Shaping a minibinder for an ASCH domain protein

The starting design is a 64-residue helical minibinder that rests its first helix and two loops against an ASCH domain-containing protein from Actinomycetes.

Target sequence: MTRVVIQPSYGLPRFRRHWTQTLDRTVAFTGLADALDGRELADLRALHPAGEAHFWGASAAHDRRMAQLGTGDVVLLTGRKQVLAVGEVGLVLRNPAFARALWNPAPDVCNWDNVYSLLALTQTRIPYERVWELPGFNPGDNFMGLRLLDDTKAAAVLSGLGITTATSGTGFAVG

Starting design: MSEEDKKFVAKFEAYIEMYDDPSSDEVKKLLGPFTKKQKKALKKYFEENPEDKPDWIKMDLLDD

Here is the predicted structure of the unmutated complex.
């Protein structure tokens, strides 16, 4: 069963800068191989044969939720009361050195120890109102927190927003 | 800052990642219970780390 995560992603200046660095463009992770162990690099190359990918992440505060995320899962990246992007998860890593290579945070700024690649990404302008009307959701929900949806809500989001995944064999699409 | 203040700031930062454009009433409810010491710690942190301050926290809300 495809998991769906809603992740606030645009609320801090640092997140908006991260967005320009890794979501508005791909990153050639083969050029950052010094920050990856051999298994991580091999896994990224298997999922991303062009040697580049979009990446996103989350701080260690989210370790438990991030540990449940896996290849083929869907993320809804939110901000400004909208779903701003929909992505299909590739490889999930816990690798602080790679996060620093991706985003180059200031020394005292919270690092994104959890990193994930995206097999596919579509930037969107889906207002929260379209999510609120789906089964199991409520009007006015601000989607606070990194939220792993239960299976019923996940199915409602995938069906209601027309989301398919490459991993399911249908190809990535947002409806 | 004391170790207690550092823990408070870290917990608050991780928590505010949960907010996307709260109303002024929600901001008031969030910040209202904080002590003067806690507000001072947050103010210092945001002065030193402006990229970690959300737009909806004005620095004057952390005075007193």
């Amino acid at each position: 069963m495809t998991r769906v995560v809603i992740q606030p992603s645009y609320g801090l200046p640092r997140f908006r800068r991260h967005w320009t660095q890794t979501l508005d463009r791909t990153v050639a992770f083969t050029g950052l191989a010094d920050a990856l162990d051999g298994r991580e690099l091999a896994d990224l190359r298997a999922l991303h044969p062009a040697g580049e990918a979009h990446f996103w992440g989350a701080s260690a505060a989210h370790d438990r939720r991030m540990a449940q995320l896996g290849t083929g899962d869907v993320v809804l990246l939110t901000g400004r009361k909208q779903v701003l992007a929909v992505g299909e998860v590739g490889l999930v890593l816990r690798n602080p050195a790679f996060a620093r290579a991706l985003w180059n945070p200031a020394p005292d700024v919270c690092n994104w120890d959890n990193v994930y690649s995206l097999l596919a990404l579509t930037q969107t302008r889906i207002p929260y109102e379209r999510v609120w009307e789906l089964p199991g959701f409520n009007p006015g929900d601000n989607f606070m927190g990194l939220r792993l949806l239960d299976d019923t809500k996940a199915a409602a989001v995938l069906s209601g927003l027309g989301i398919t995944t490459a991993t399911s064999g249908t190809g990535f699409a947002v409806g | 800052m004391s170790e207690e203040d550092k823990k408070f700031v870290a917990k608050f930062e991780a928590y505010i990642e949960m907010y996307d454009d709260p109303s002024s009433d929600e901001v008031k409810k969030l910040l209202g219970p904080f002590t003067k010491k806690q507000k001072k710690a947050l103010k210092k942190y945001f002065e030193e780390n402006p990229e970690d301050k959300p737009d909806w926290i004005k620095m004057d809300l952390l005075d007193d």

Nothing here is measured in a lab: every structure and every outcome is a computed prediction.

Near the end of the binder's helix 1, Glu17 hydrogen-bonds to target His62, and Met18 pairs its backbone with target Gly145. In the following loop, Tyr19 leans on target Met144 while Asp20 bonds to the backbone of target Arg80 and Lys81. A later loop sets Glu51, Asp52 and Asp55 against target Arg17, Arg14 and Arg16, respectively.

Each design is built from and compared with the best so far, called the reference. Substitutions carry forward only when their design takes over that role.

1. Problem: What does D20E/E26R do to the starting design? Solution: Predicted binding is much weaker, and the binder has no reliable placement. Asp20 bonds to target Tyr128 as well as to the target backbone, so glutamate's extra carbon may overshoot these partners. Glu26, in helix 2, only grazes target Asn142, but its charge reversal could also contribute.

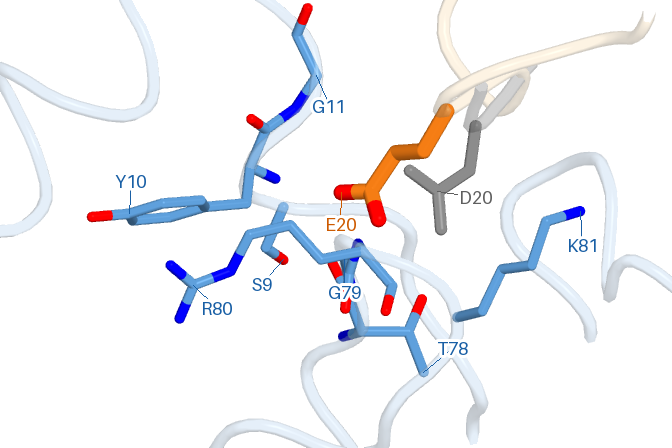
D20E laid onto the earlier pose near target Gly79, Arg80 and Lys81, with the old side chain gray, the new one orange and target residues blue. These views use one predicted model apiece and draw its polar contacts as dashes; some don't hold up in repeat predictions, and the text doesn't count them.

2. Problem: How does A14Q/E17D/E51V fare? Solution: It brings a large predicted loss and leaves the pose uncertain. Ala14, in helix 1, hardly meets target Ala61, but both glutamates are well engaged. A shorter Asp17 may fall short of target His62, and Val51 cannot form a salt bridge with target Arg17.

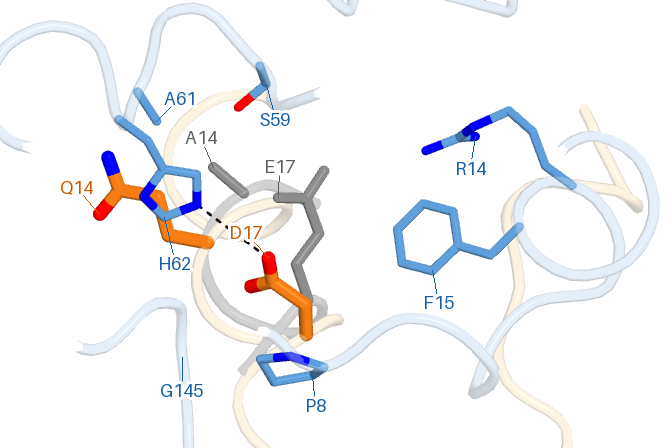
E17D and A14Q near target Phe15, Ala61 and His62.

3. Problem: What comes of A10Y/Y45F? Solution: Predicted binding is stronger, and this design becomes the reference. In helix 1, Ala10 has no lasting contact, whereas the larger Tyr10 reaches target Cys110. In helix 3, Phe45 gives up tyrosine's faint touch on target Asp108. The new packing plausibly helps, though neither substitution is tested alone.

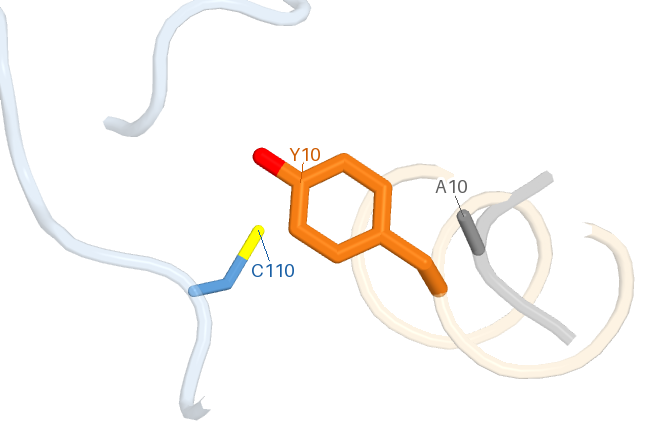
A10Y beside target Cys110.

4. Problem: What happens when E13L/D52F makes two acids hydrophobic? Solution: Predicted binding falls sharply, with no dependable pose. Glu13, in helix 1, only brushes target Leu12, but Asp52 lies against target Val109 and forms a salt bridge with target Arg14. Phenylalanine cannot supply that charge, which may explain the loss.

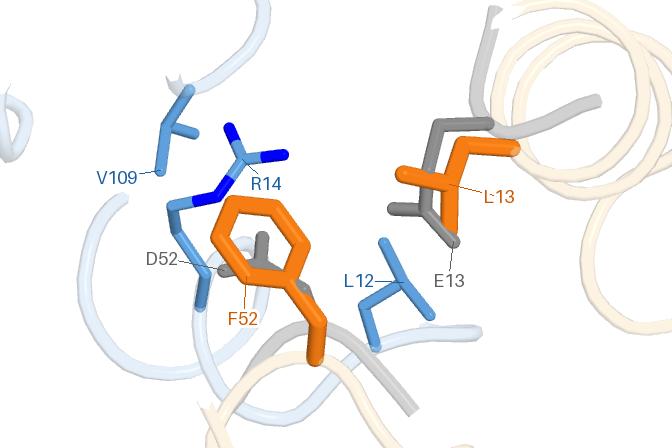
D52F and E13L laid onto the earlier pose near target Leu12, Arg14 and Val109.

5. Problem: How does M18I/E51L compare? Solution: The predicted loss is large, and the new contacts cannot be trusted. Flexible Met18 fits among target Gln7, Pro8, His62, Gly145 and Leu146, where branched isoleucine may sit poorly. Leu51 also removes the charge that pairs with target Arg17, so either could be responsible.

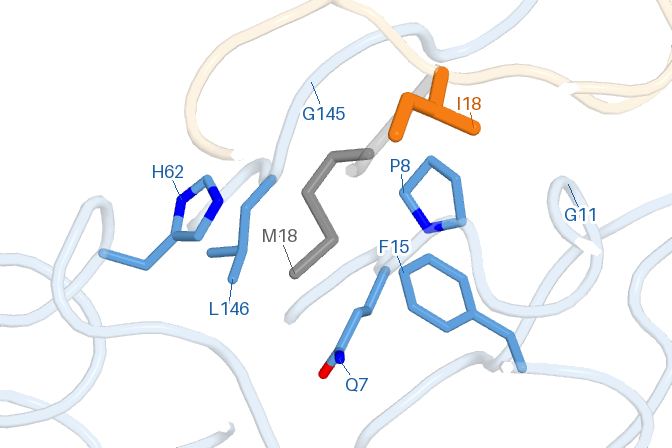
M18I laid onto the earlier pose near target Pro8, His62 and Gly145.

6. Problem: What is the effect of A14L/D20N? Solution: It gives a predicted gain, and both substitutions join the reference. Ala14 and Asp20 make only glancing contacts in the outgoing reference. Leu14 now nestles against target Ala61 and Cys110, while Asn20 sits by target Pro8 and Gly79 and hydrogen-bonds to target Tyr10, Gly11 and Thr78. An amide can donate hydrogen bonds as well as accept them, which probably suits this backbone-lined site.

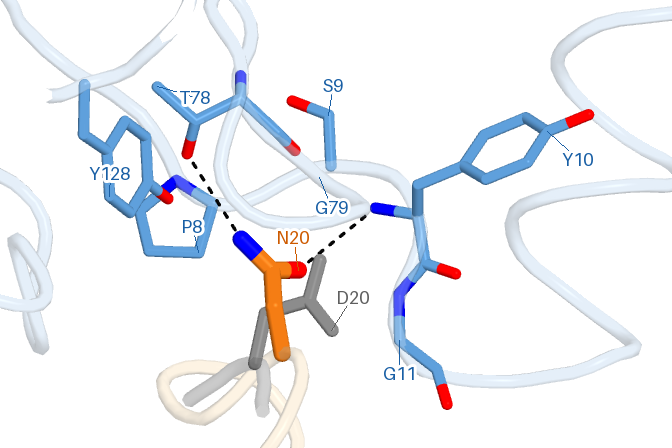
D20N among target Pro8, Tyr10, Gly11, Thr78 and Gly79.

7. Problem: Where does L14H/K53S lead? Solution: Predicted binding is far weaker, without a settled pose. The more polar histidine may be a poor replacement for Leu14 against target Ala61 and Cys110. Lys53, in the later loop, only skims target Leu12 and Pro13, making it the less obvious cause.

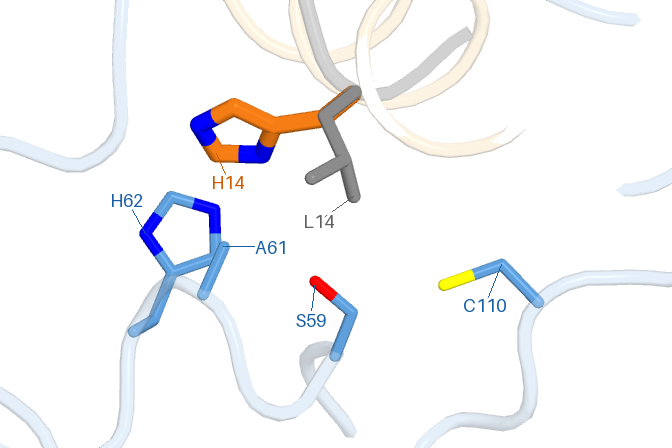
L14H near target Ala61, His62 and Cys110.

8. Problem: What does E13I/M18V/E51L change? Solution: A large predicted loss follows, and the binder's position is unclear. Glu13 is peripheral here, but Met18 contacts target His62 and Gly145, and Glu51 pairs with target Arg17. As in design 5, a branched residue at 18 arrives together with Leu51, so their effects cannot be separated.

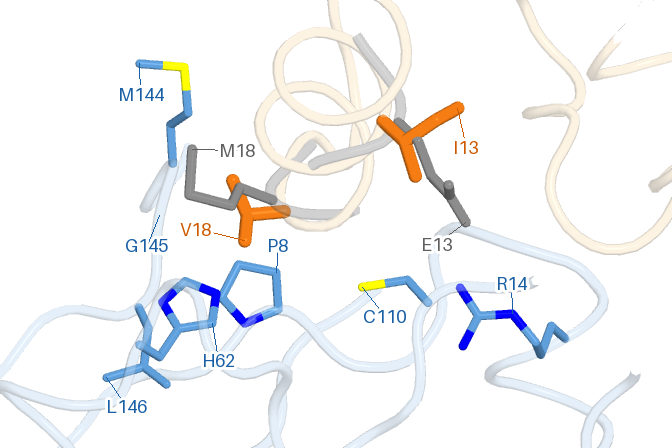
M18V and E13I near target Arg14, His62, Cys110 and Gly145.

9. Problem: How does the reference respond to M18G/D52E? Solution: Predicted binding is essentially unchanged, so the reference stays. Gly18 loses methionine's packing but keeps the backbone hydrogen bond to target Gly145. Glu52 bridges to target Arg17 instead of Arg14, and binder Glu51 lets go of target Arg14. Meanwhile, binder Ile16 and Trp56 pick up target Leu12 and Gly11, respectively, so gains and losses may cancel.

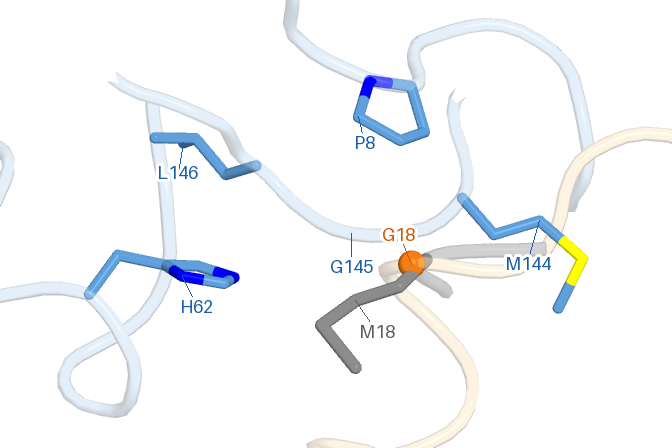
M18G near target His62, Met144 and Gly145.

10. Problem: What follows from Y15F/K53N? Solution: Predicted binding is weaker. In helix 1, Phe15 loses tyrosine's slight contact with target Met144, while Asn53 grazes target Leu12 and Pro13 just as lysine does. Binder Phe45 gains packing against target Asp108. These small shifts do not explain the loss.

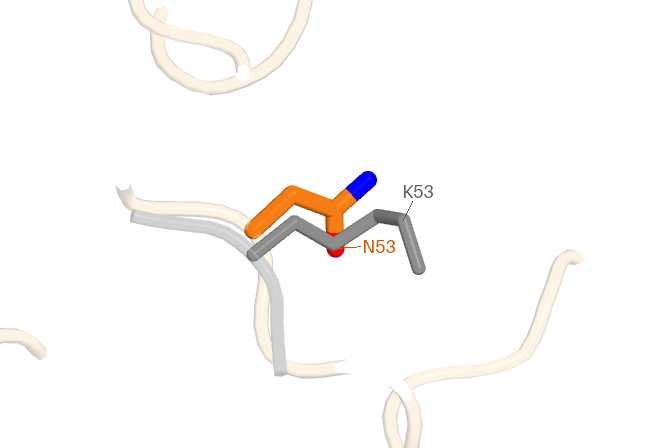
K53N, with no target residue close enough to draw.

11. Problem: How does E13N/L14F turn out? Solution: The result is a predicted loss. Phe14 keeps leucine's contact with target Ala61 but loses target Cys110, suggesting that a flat ring fits this patch less well. Asn13 stays at the fringe of the interface, though its missing charge could matter too.

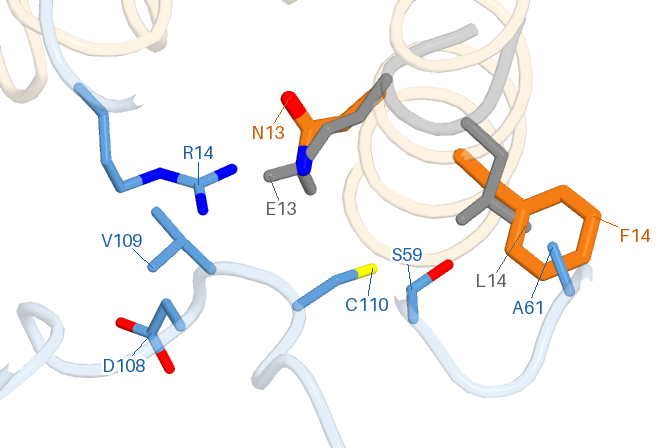
L14F and E13N near target Ala61, Val109 and Cys110.

12. Problem: What does E17L/D52P do? Solution: Predicted binding drops steeply, and no convincing pose emerges. Leu17 cannot reproduce glutamate's hydrogen bond to target Ser59. Pro52 cannot form aspartate's salt bridge to target Arg14, and it also restricts the loop's backbone. Any of these could be costly.

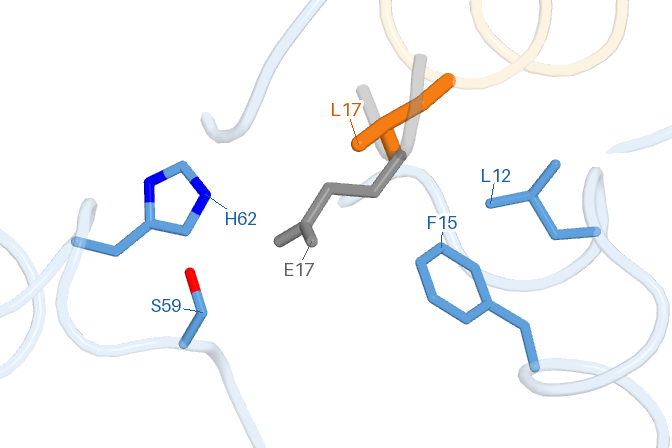
E17L near target Phe15, Ser59 and His62.

13. Problem: What if E13N/E51D shortens two side chains? Solution: Binding is predicted to weaken. Asp51 retains the backbone bond to target Arg14 and the salt bridge to target Arg17, but no longer packs against the latter. Asn13 remains marginal, like Glu13. Lost reach at 51 may matter, although E13N is shared with design 11, another predicted loss.

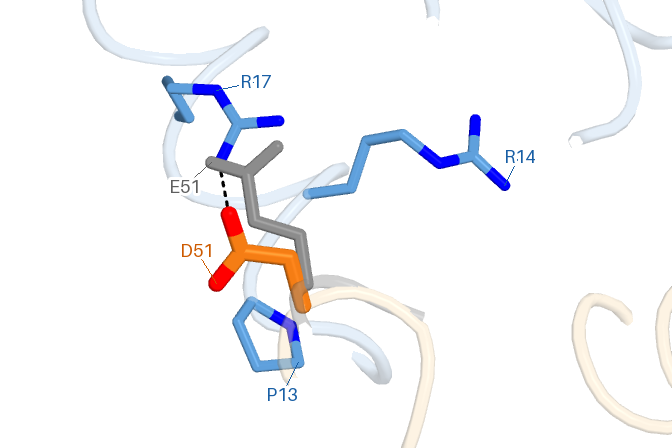
E51D beside target Pro13, Arg14 and Arg17.

14. Problem: How do the loop substitutions N49H/D52E/L61D fare? Solution: Predicted binding strengthens, and all three enter the reference. Where Asn49 scarcely reaches the target, His49 packs against and hydrogen-bonds to target Asp108. Glu52 bridges to target Arg17 as well as Arg14, although binder Glu51 loses its backbone bond to the latter. Position 61 has no stable contact either way. His49 and Glu52 are the likeliest contributors, but neither is isolated.

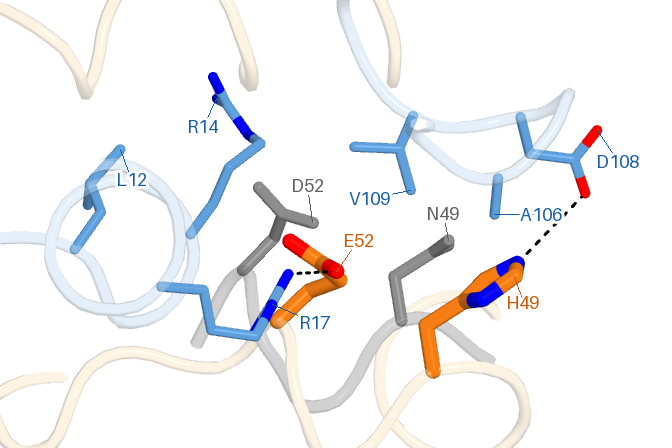
D52E and N49H near target Arg14, Arg17, Asp108 and Val109.

15. Problem: What results from Y19E/N20E/D55E? Solution: The predicted loss is large, with no trustworthy placement. Glu20 cannot donate hydrogen bonds as Asn20 can in its network with target Ser9, Tyr10, Gly11 and Thr78, a likely cause. The design also removes Tyr19's ring from target Met144 and lengthens the acid paired with target Arg16.

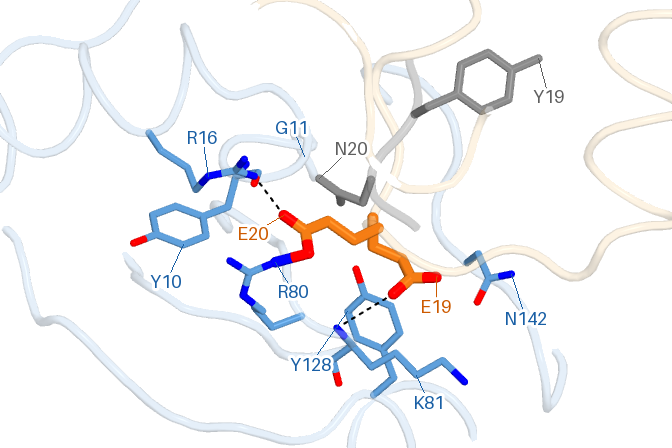
N20E and Y19E near target Tyr10, Gly11, Arg80 and Tyr128.

16. Problem: How does E17W/D21E/K53L compare? Solution: Predicted binding is much weaker. Trp17 packs broadly, including on target Pro8, Phe15 and His62, but forfeits glutamate's salt bridge to target Arg14 and hydrogen bonds to target Ser59 and Trp112. Loop residue 21 moves its hydrogen bond from the backbone of target Lys81 to that of Arg80, and Leu53 stays peripheral. Added bulk seems not to replace Glu17's polar bonds.

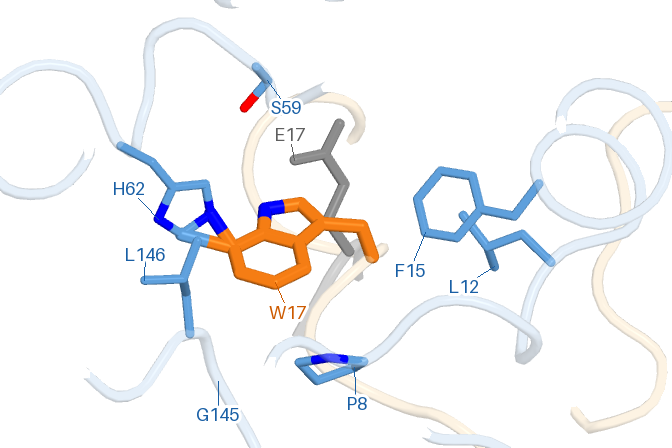
E17W among target Pro8, Phe15, His62, Gly145 and Leu146.

17. Problem: What happens with L14K/F45Y? Solution: It produces a large predicted loss. Lys14 still lies against target Ala61 and Cys110, and Tyr45, like Phe45, only brushes target Asp108 and Val109. However, binder Glu13 loses the packing and hydrogen bond it makes with target Cys110 in this reference. A charge on this largely nonpolar patch may be unfavorable and may unsettle its neighbor.

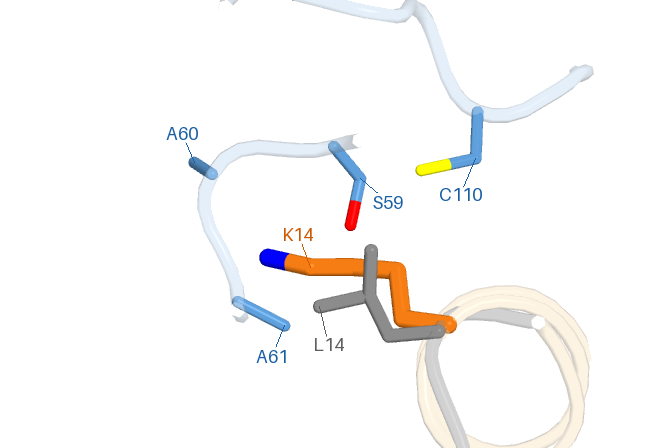
L14K near target Ser59, Ala61 and Cys110.

18. Problem: What is the effect of L14K/E17K/N20E? Solution: Predicted binding is far weaker, and the binder shifts. Lys14 loses target Cys110, while Lys17 puts a positive charge near target Arg14 in place of a salt bridge. Glu20 trades asparagine's network for a bond to the backbone of target Arg80. Binder Met18 also loses its backbone pairing with target Gly145, so the damage is probably shared.

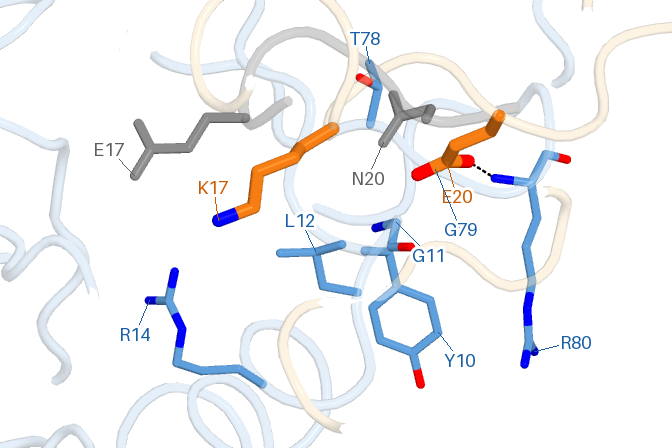
N20E and E17K near target Leu12, Arg14, Gly79 and Arg80.

19. Problem: What does K44Q/E47K do in helix 3? Solution: It gives a predicted loss. Neither position holds a target contact before or after. Elsewhere, binder Glu17 loses its salt bridge to target Arg14 and gains contacts with target Ser59. Any effect appears indirect, and the contacts offer no clear cause.

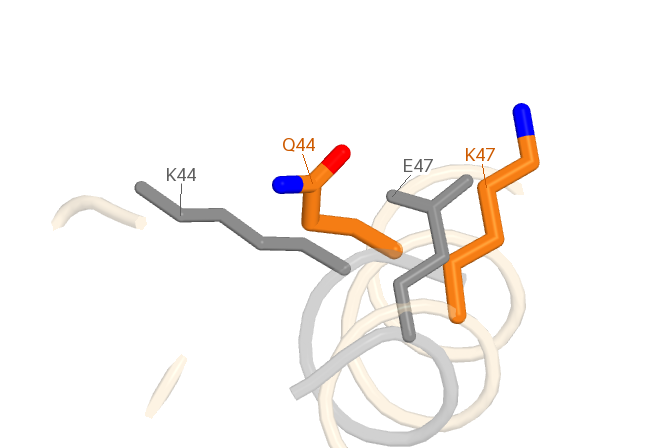
K44Q and E47K, with no target residue near enough to show.

The best design overall is design 14, with far stronger predicted binding than the start and a confidently modelled interface. It carries A10Y/A14L/D20N/Y45F/N49H/D52E/L61D.

Final design: MSEEDKKFVYKFELYIEMYNDPSSDEVKKLLGPFTKKQKKALKKFFEEHPEEKPDWIKMDDLDD

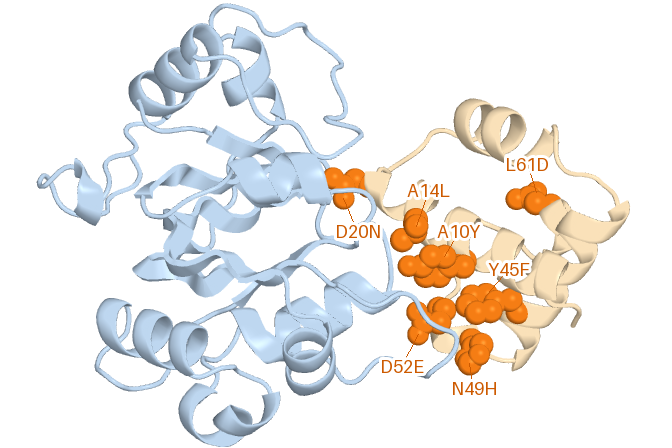
The whole final complex, with the target pale blue, the binder pale orange and side chains that differ from the start as orange spheres.

What does this target want from a binder? Substitutions come in groups here, so single-position preferences are inferences. Along helix 1 and the next loop, the predictions favor leucine at 14 against target Ala61 and Cys110, glutamate at 17 to reach target Arg14, Ser59 and Trp112, and asparagine at 20 to bond with the backbone of target Ser9 to Gly11 and Thr78. Binder Glu13 and Tyr19 add contacts with target Cys110 and Met144, respectively. At 18, the backbone bond to target Gly145 may matter more than the side chain.

In the later loop, the predictions favor acids facing the target's arginines, with glutamate at 51 and 52 and aspartate at 55, plus histidine at 49 beside target Asp108. They disfavor designs with lysine or rings at 14, anything tried in place of Glu17, glutamate at 20, or nonpolar residues at 51 and 52. Isoleucine and valine at 18 remain suspect, though both appear only alongside Leu51.